Mutations in a minibinder against a four-helix bundle protein

The binder covers a helical surface of the target, a four-helix bundle protein from Candidatus Magasanikbacteria, where hydrophobic side chains lie among polar and charged ones. All structures and effects described here come from computer prediction, and none has been confirmed by experiment.

Target sequence: MEGFKKILKQKMHNFVEKIFLETKNFPKEEIYVTTSQLKRAALSIILNYTEGYARFTEKNQLNFMRTSFGSAKETEYLLYLSKRLNFLPENKYKELNSQLDEINAMLWSEIDSLSNSIDSQKKAPS

Starting binder, 93 residues: SEEADVEELKRLLARAVENGGMPPFEDYERAVEIIERLPKDVTTDAAVEFVNENLDPDSPEAKRKRAAIRRRLAQFPPGSGEMALLAILIVLN

Co-folded model of the target and the binder:
Amino acid sequence: MEGFKKILKQKMHNFVEKIFLETKNFPKEEIYVTTSQLKRAALSIILNYTEGYARFTEKNQLNFMRTSFGSAKETEYLLYLSKRLNFLPENKYKELNSQLDEINAMLWSEIDSLSNSIDSQKKAPS
Amino acid sequence: SEEADVEELKRLLARAVENGGMPPFEDYERAVEIIERLPKDVTTDAAVEFVNENLDPDSPEAKRKRAAIRRRLAQFPPGSGEMALLAILIVLN
Repeated sequence: MEGFKKILKQKMHNFVEKIFLETKNFPKEEIYVTTSQLKRAALSIILNYTEGYARFTEKNQLNFMRTSFGSAKETEYLLYLSKRLNFLPENKYKELNSQLDEINAMLWSEIDSLSNSIDSQKKAPS
Repeated sequence: SEEADVEELKRLLARAVENGGMPPFEDYERAVEIIERLPKDVTTDAAVEFVNENLDPDSPEAKRKRAAIRRRLAQFPPGSGEMALLAILIVLN
């Protein structure tokens, strides 16, 4: 348990760090538009994941995990847009998208596990 | 000591700014450890002092960041070191 969550958090952190470094290369006129949106969306992945972990009910944890996943999908779109607009080189896009795919898979697994745990509680009340 | 922890936290924040606004993972983990040892008001004051040391303290930007740090950190219970750090990083960016 600690290993999976620690690994996922480390992957999220490394991804966000790389997003912050790469957006330094975006056009200056994008600071308050694309750069800001991408940095905020990326940060929201780890922020919501961390806040979900601080919650004591599985329903609250699931809500934050789903919000983290939504932020990951927003980030995915903004990365694609950044590549299409030539702000982000193809090789950097592929690296970041690959990292995000890993994060998405691990998040989905945790969401699925929490959802099943909650459903089991509803089906077998004692 | 508390003073040593405050100075190290400020150094880690400075390194985060130089690294594009998000610290390397080792620095992140170290900063969380420090924040979790400190009283919350000491952490808040350290982050406020960092703003004053790295921006013109009289600038509108510095004033906004100090206020945001105080407001955001007031919301967290003791032992919320990771959330406090993330809140500080958000404000600094």

Initially, the loop after binder helix 1 and the adjoining helices lie against the target stretch from Q10 to F20, while binder helix 5 meets target K9, L43, L47, T50 and E51. All mutations are in the binder. Each mutant is compared with the parent sequence, the best design up to that point.

The first mutant combines F25→L and N93→Q. F25, in helix 2, packs against target Q10 and H13, and the C-terminal N93 rests on target F20. The prediction is essentially unchanged, and the parent stays. Both new residues keep these partners, and L25 shows a backbone hydrogen bond to H13, suggesting that an aromatic ring is dispensable there.

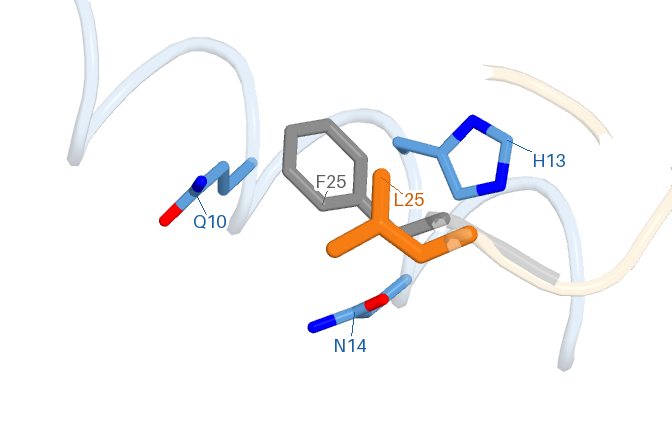
F25→L beside target Q10, H13 and N14, with the old side chain in gray, the new one in orange and target residues in blue. Dashes in these pictures mark polar contacts in a single prediction; the discussion ignores those that don't recur across predictions.

P24→T changes a loop residue that only grazes target H13 and E17, and I90→M changes a helix 5 residue lying on target L43 and L47. This mutant is predicted to bind much more tightly and becomes the parent sequence. T24 remains peripheral, whereas M90 also reaches target R40 and S44. The longer, flexible methionine may fit this surface better, although the loss of proline could also contribute.

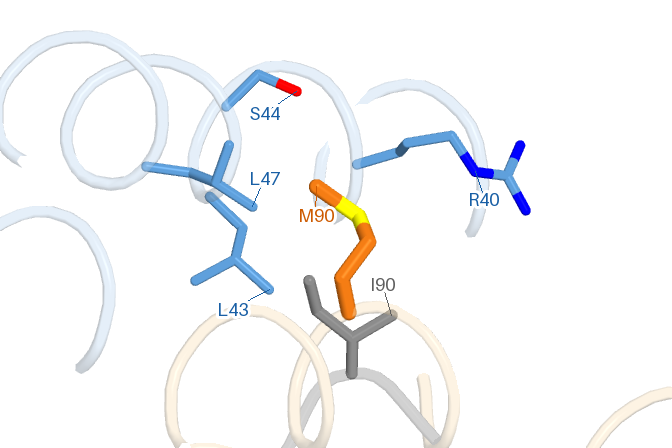
I90→M with target R40, L43, S44 and L47.

E29→D and E82→D each shorten an acidic side chain. E29, in helix 2, has no lasting target contact; E82, in helix 5, packs on target K9 and T50 and forms a salt bridge with K9. The mutant ranks level with the parent and is not adopted. D82 retains the salt bridge and the T50 contact, so either length of acid appears able to reach the lysine.

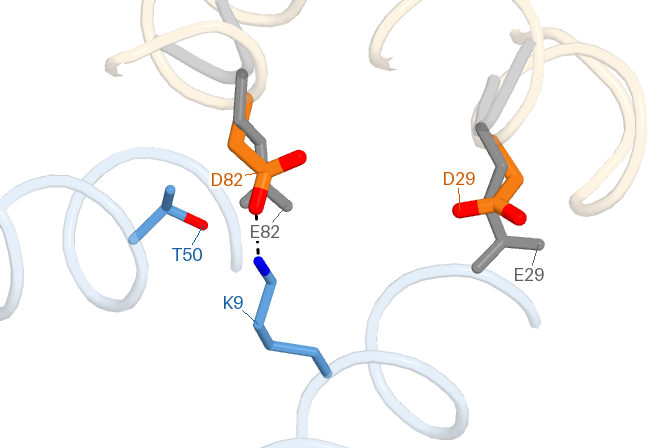
E82→D and E29→D, with target K9 and T50.

The next mutant pairs Y28→E, at a helix 2 residue resting on target H13, with M83→Y, at a helix 5 residue contacting target T50 and E51. It comes out far behind in the prediction. E28 still touches H13, while Y83 meets target L47 and E51 but loses T50. Removing the ring beside the histidine, replacing a pliable methionine with a rigid ring, or both may be responsible.

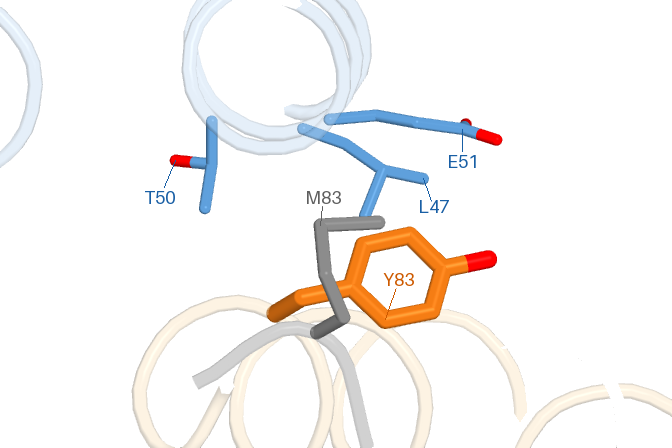
M83→Y with target L47, T50 and E51.

L89→I alters a helix 5 residue that scarcely reaches target L43, and it comes with N93→Q at the terminal contact with target F20. Predicted binding is tighter, and both mutations pass into the parent sequence. I89 now packs against L43, and Q93 adds a hydrogen bond to target K39 while staying on F20. Either could help; N93→Q brought neither this bond nor a gain in the first mutant, so its effect may depend on its neighbours.

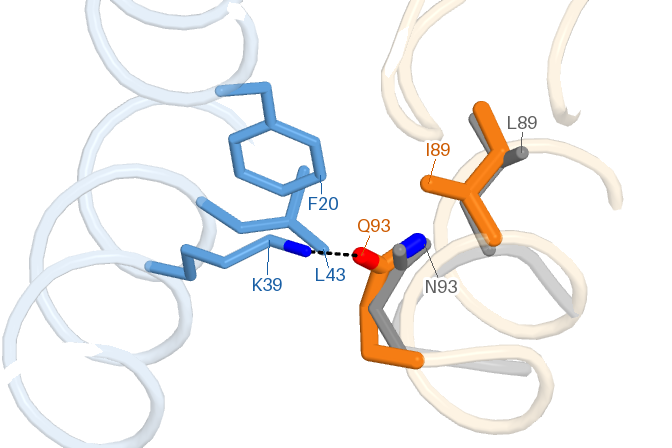
N93→Q and L89→I with target F20, K39 and L43.

F25→I, I89→W and Q93→M together replace the residues that meet target Q10 and H13, L43, and F20 and K39, respectively. The mutant ranks far lower, and its position on the target is too uncertain for contacts to be assigned. Tryptophan may crowd L43, methionine cannot reproduce the amide's hydrogen bond, and isoleucine branches close to the backbone, but these possibilities cannot be separated.

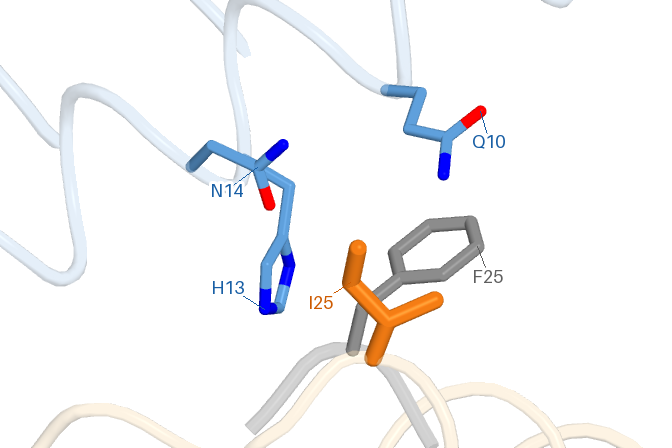
F25→I near target Q10, H13 and N14, with the mutant overlaid on the parent's pose.

Another mutant carries G20→Y, Y28→Q and F76→L. Binder G20, in a loop, skims target F20, L21, K24 and K39; Y28 lies on target H13; and loop residue F76 makes no consistent target contact. The mutant is predicted to bind worse. Binder Y20 nevertheless packs on target F20, L21 and K24, and Q28 touches and hydrogen-bonds to H13. These added contacts do not explain the decline, which might reflect a loop that needs glycine or the loss of the ring at 28 or 76.

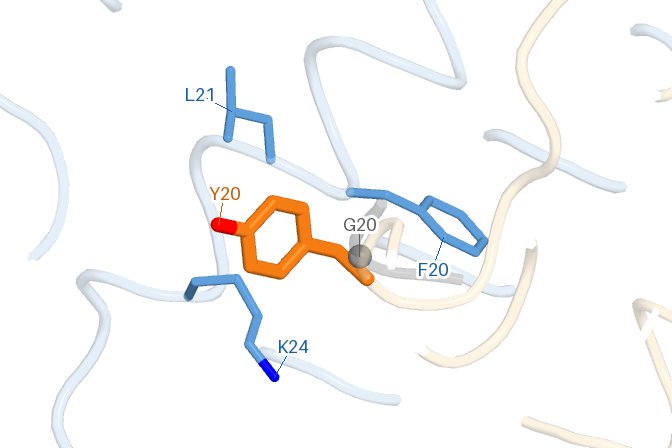
Binder G20→Y with target F20, L21 and K24.

G21→Q and T24→I fall in that same loop, where G21 lightly touches target F20 and T24 brushes target H13 and E17. The modelled binding is much weaker, with no dependable placement of the binder. Glycine permits backbone angles that other residues disfavor, so its replacement could distort the loop, though I24 may share the cost.

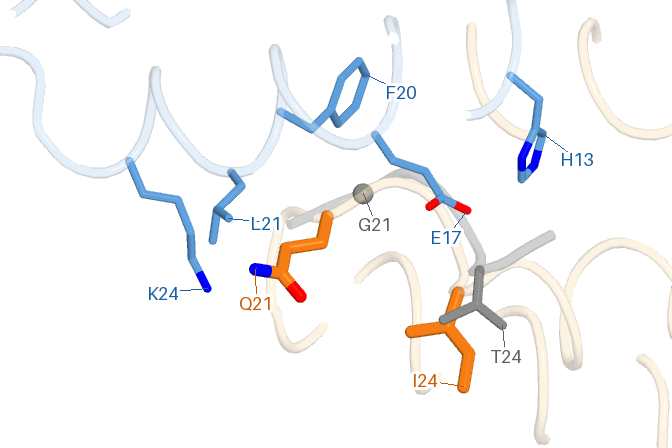
G21→Q and T24→I with target H13, E17, F20, L21 and K24.

R64→Q removes a charge from a helix 4 residue with no regular target contact, and E82→D shortens the acid that meets target K9 and T50. This pair ranks lower than the parent. D82 keeps the salt bridge and the T50 contact, and binder Y28 even gains packing and a hydrogen bond with K9, so the contacts leave the result unexplained. Since D82 was tolerated earlier, an indirect effect of R64→Q is plausible.

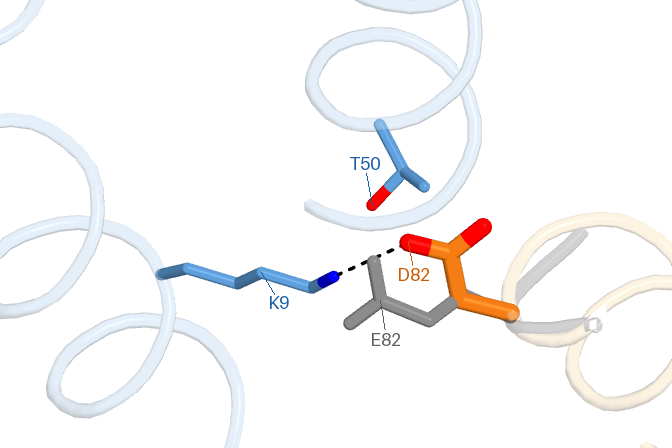
E82→D with target K9 and T50.

F25→L, E29→D and E82→D are then combined. In the parent, F25 packs on target Q10 and H13 and has a backbone hydrogen bond to H13, E29 has no stable target partner, and E82 meets target K9 and T50. The combination comes out ahead in the prediction and becomes the parent sequence. L25 and D82 keep the same partners, and D29 gains none, so the contacts offer no clear reason. All three appeared in earlier mutants without a gain, suggesting that the benefit depends on the combination or the background.

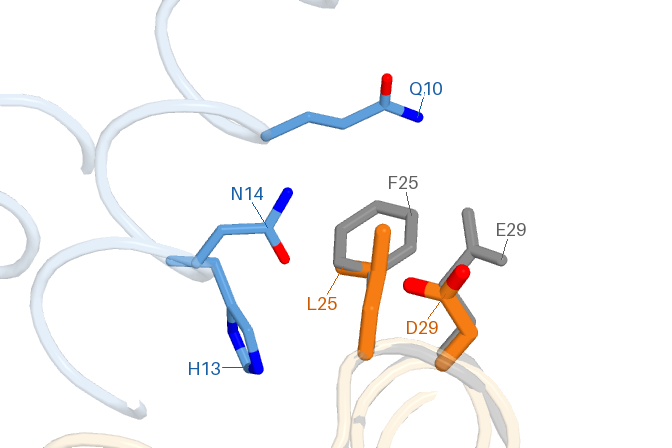
F25→L and E29→D, with target Q10, H13 and N14.

P23→L changes the loop proline whose backbone hydrogen-bonds to target H13, and M83→V shortens the side chain lying on target T50 and E51. The mutant is predicted to bind far more weakly, and no reliable complex emerges. Proline may hold the loop in shape for that bond, while valine has less reach than methionine and suits a helix less well.

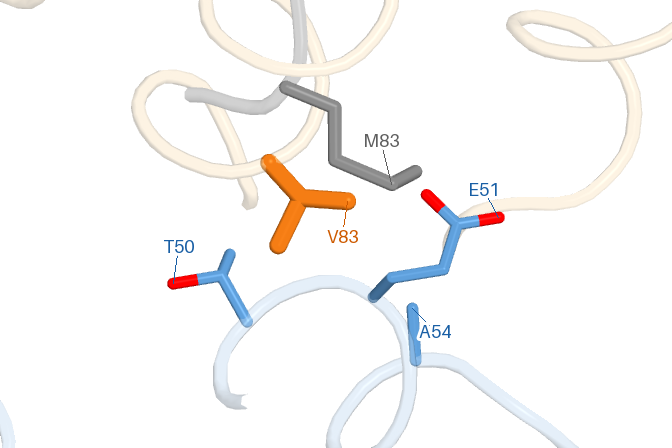
M83→V with target T50, E51 and A54.

L86→M and I89→S both affect helix 5, where L86 sits against target I46, L47 and T50, and I89 against target L43. The prediction puts this mutant far behind and leaves its binding mode unresolved. Small, polar serine probably covers L43 poorly, and methionine may not match leucine's fit in the adjacent hydrophobic patch.

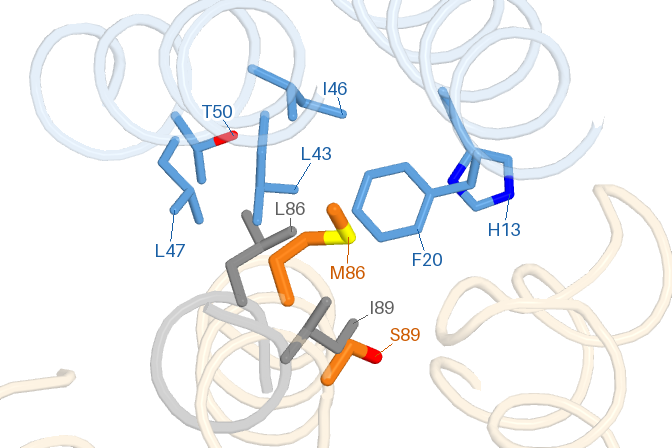
L86→M and I89→S with target H13, F20, L43, I46, L47 and T50.

T24→I, at the fringe of target H13 and E17, is joined by P77→F and P78→E, in a loop without persistent target contacts. Predicted binding is worse. I24 stays marginal and neither F77 nor E78 engages the target, so the contacts give no explanation. Losing both prolines may loosen the loop before helix 5, although I24 has now appeared in two lower-ranking mutants.

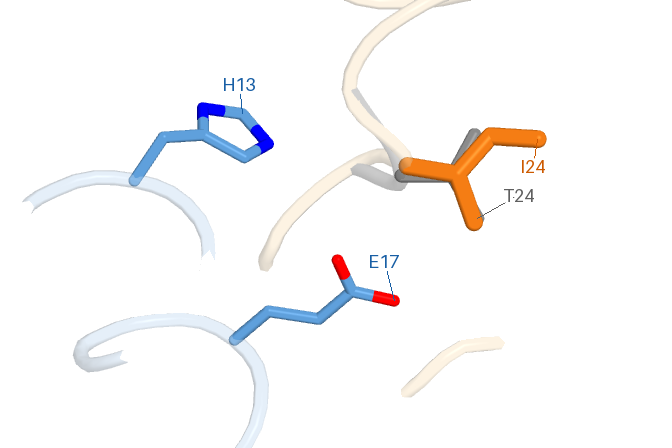
T24→I with target H13 and E17.

L86→F and I89→Y put aromatic rings in place of the aliphatic side chains that cover target L43, I46, L47 and T50. The mutant ranks much lower, without a trustworthy pose. The rings may be too bulky for the space between the helices, which would agree with the earlier mutant carrying W89, though neither position is varied alone.

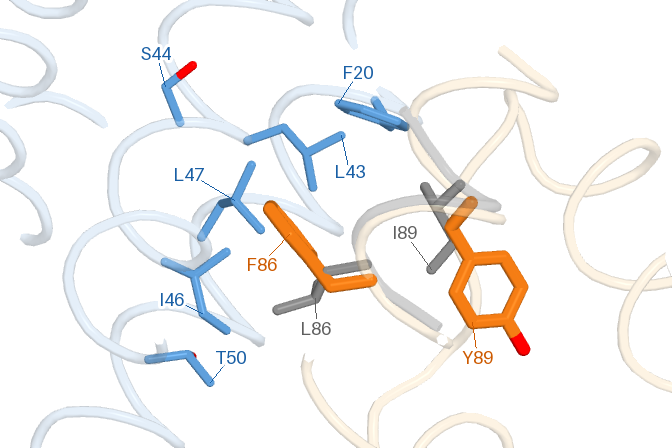
L86→F and I89→Y near target F20, L43, S44, I46, L47 and T50, with the mutant overlaid on the parent's pose.

D82→N neutralizes the residue that forms the salt bridge with target K9 and touches target T50. It is paired with M90→F, whose methionine in the current parent packs only on target L43. This mutant is predicted to bind much worse, and the binder cannot be placed with confidence. Asparagine cannot form a salt bridge, and phenylalanine is broader and stiffer than methionine; either change could account for the drop.

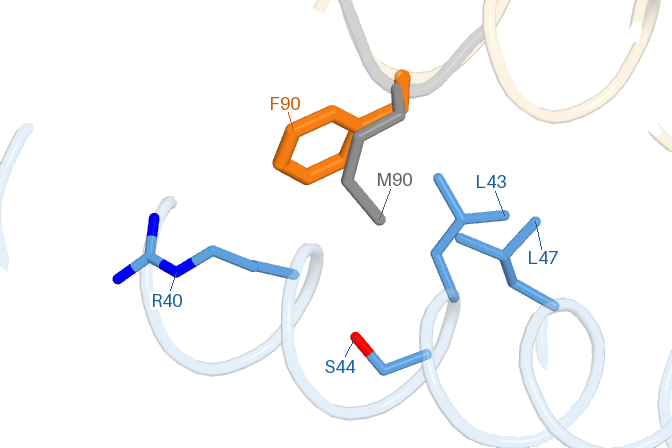
M90→F near target R40, L43, S44 and L47, with the mutant overlaid on the parent's pose.

L25→R and Q93→K introduce positive charges where L25 meets target Q10 and H13, and where Q93 contacts target F20 and hydrogen-bonds to target K39. The mutant falls far behind in the prediction, and its interface is undefined. K93 could be repelled by K39, and R25 would put a charge in place of nonpolar packing, not far from target K9.

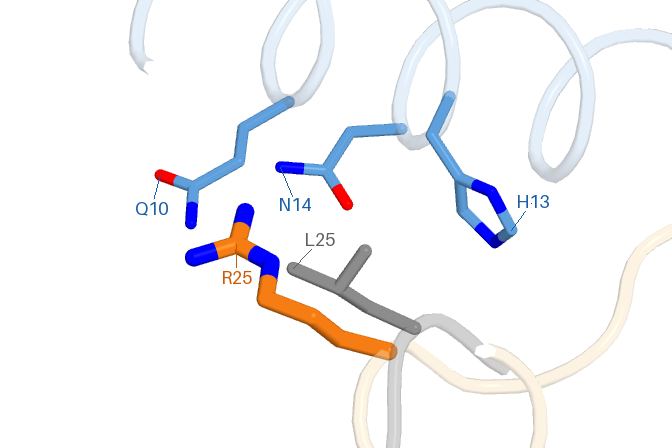
L25→R near target Q10, H13 and N14, with the mutant overlaid on the parent's pose.

The best design overall carries P24→T, F25→L, E29→D, E82→D, L89→I, I90→M and N93→Q. It has a confidently modelled interface and is predicted to bind much more tightly than the starting binder.

Final sequence: SEEADVEELKRLLARAVENGGMPTLEDYDRAVEIIERLPKDVTTDAAVEFVNENLDPDSPEAKRKRAAIRRRLAQFPPGSGDMALLAIIMVLQ

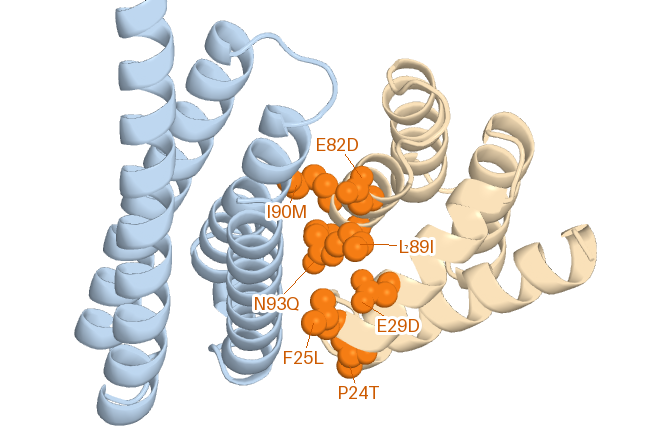
The final complex, with the target in pale blue, the binder in pale orange and side chains that differ from the start as orange spheres.

Because the mutations come in groups, preferences at single positions remain inferences. The predictions favor medium-sized aliphatic side chains along binder helix 5: L86 on target I46, L47 and T50, I89 and M90 on target L43, and M83 on target T50 and E51. Polar residues flank this core, with an acid at 82 paired with target K9 and a neutral glutamine at 93 reaching target F20 and K39.

Around target H13, the favored arrangement has leucine or phenylalanine at binder position 25, tyrosine at 28, and backbone hydrogen bonds from 23 and 25. Binder M22, never mutated here, spans target H13, V16, E17, F20 and L43, while binder N19 hydrogen-bonds to target E17 and the backbone of binder G20 to target K39.

The predictions disfavor mutants with aromatic rings at binder positions 83, 86, 89 or 90, smaller side chains at 83 or 89, no charge at 82, or positive charges at 25 and 93. They also favor leaving the loop glycines at 20 and 21 and the prolines at 23, 77 and 78 in place, even where those residues contribute little or no direct contact.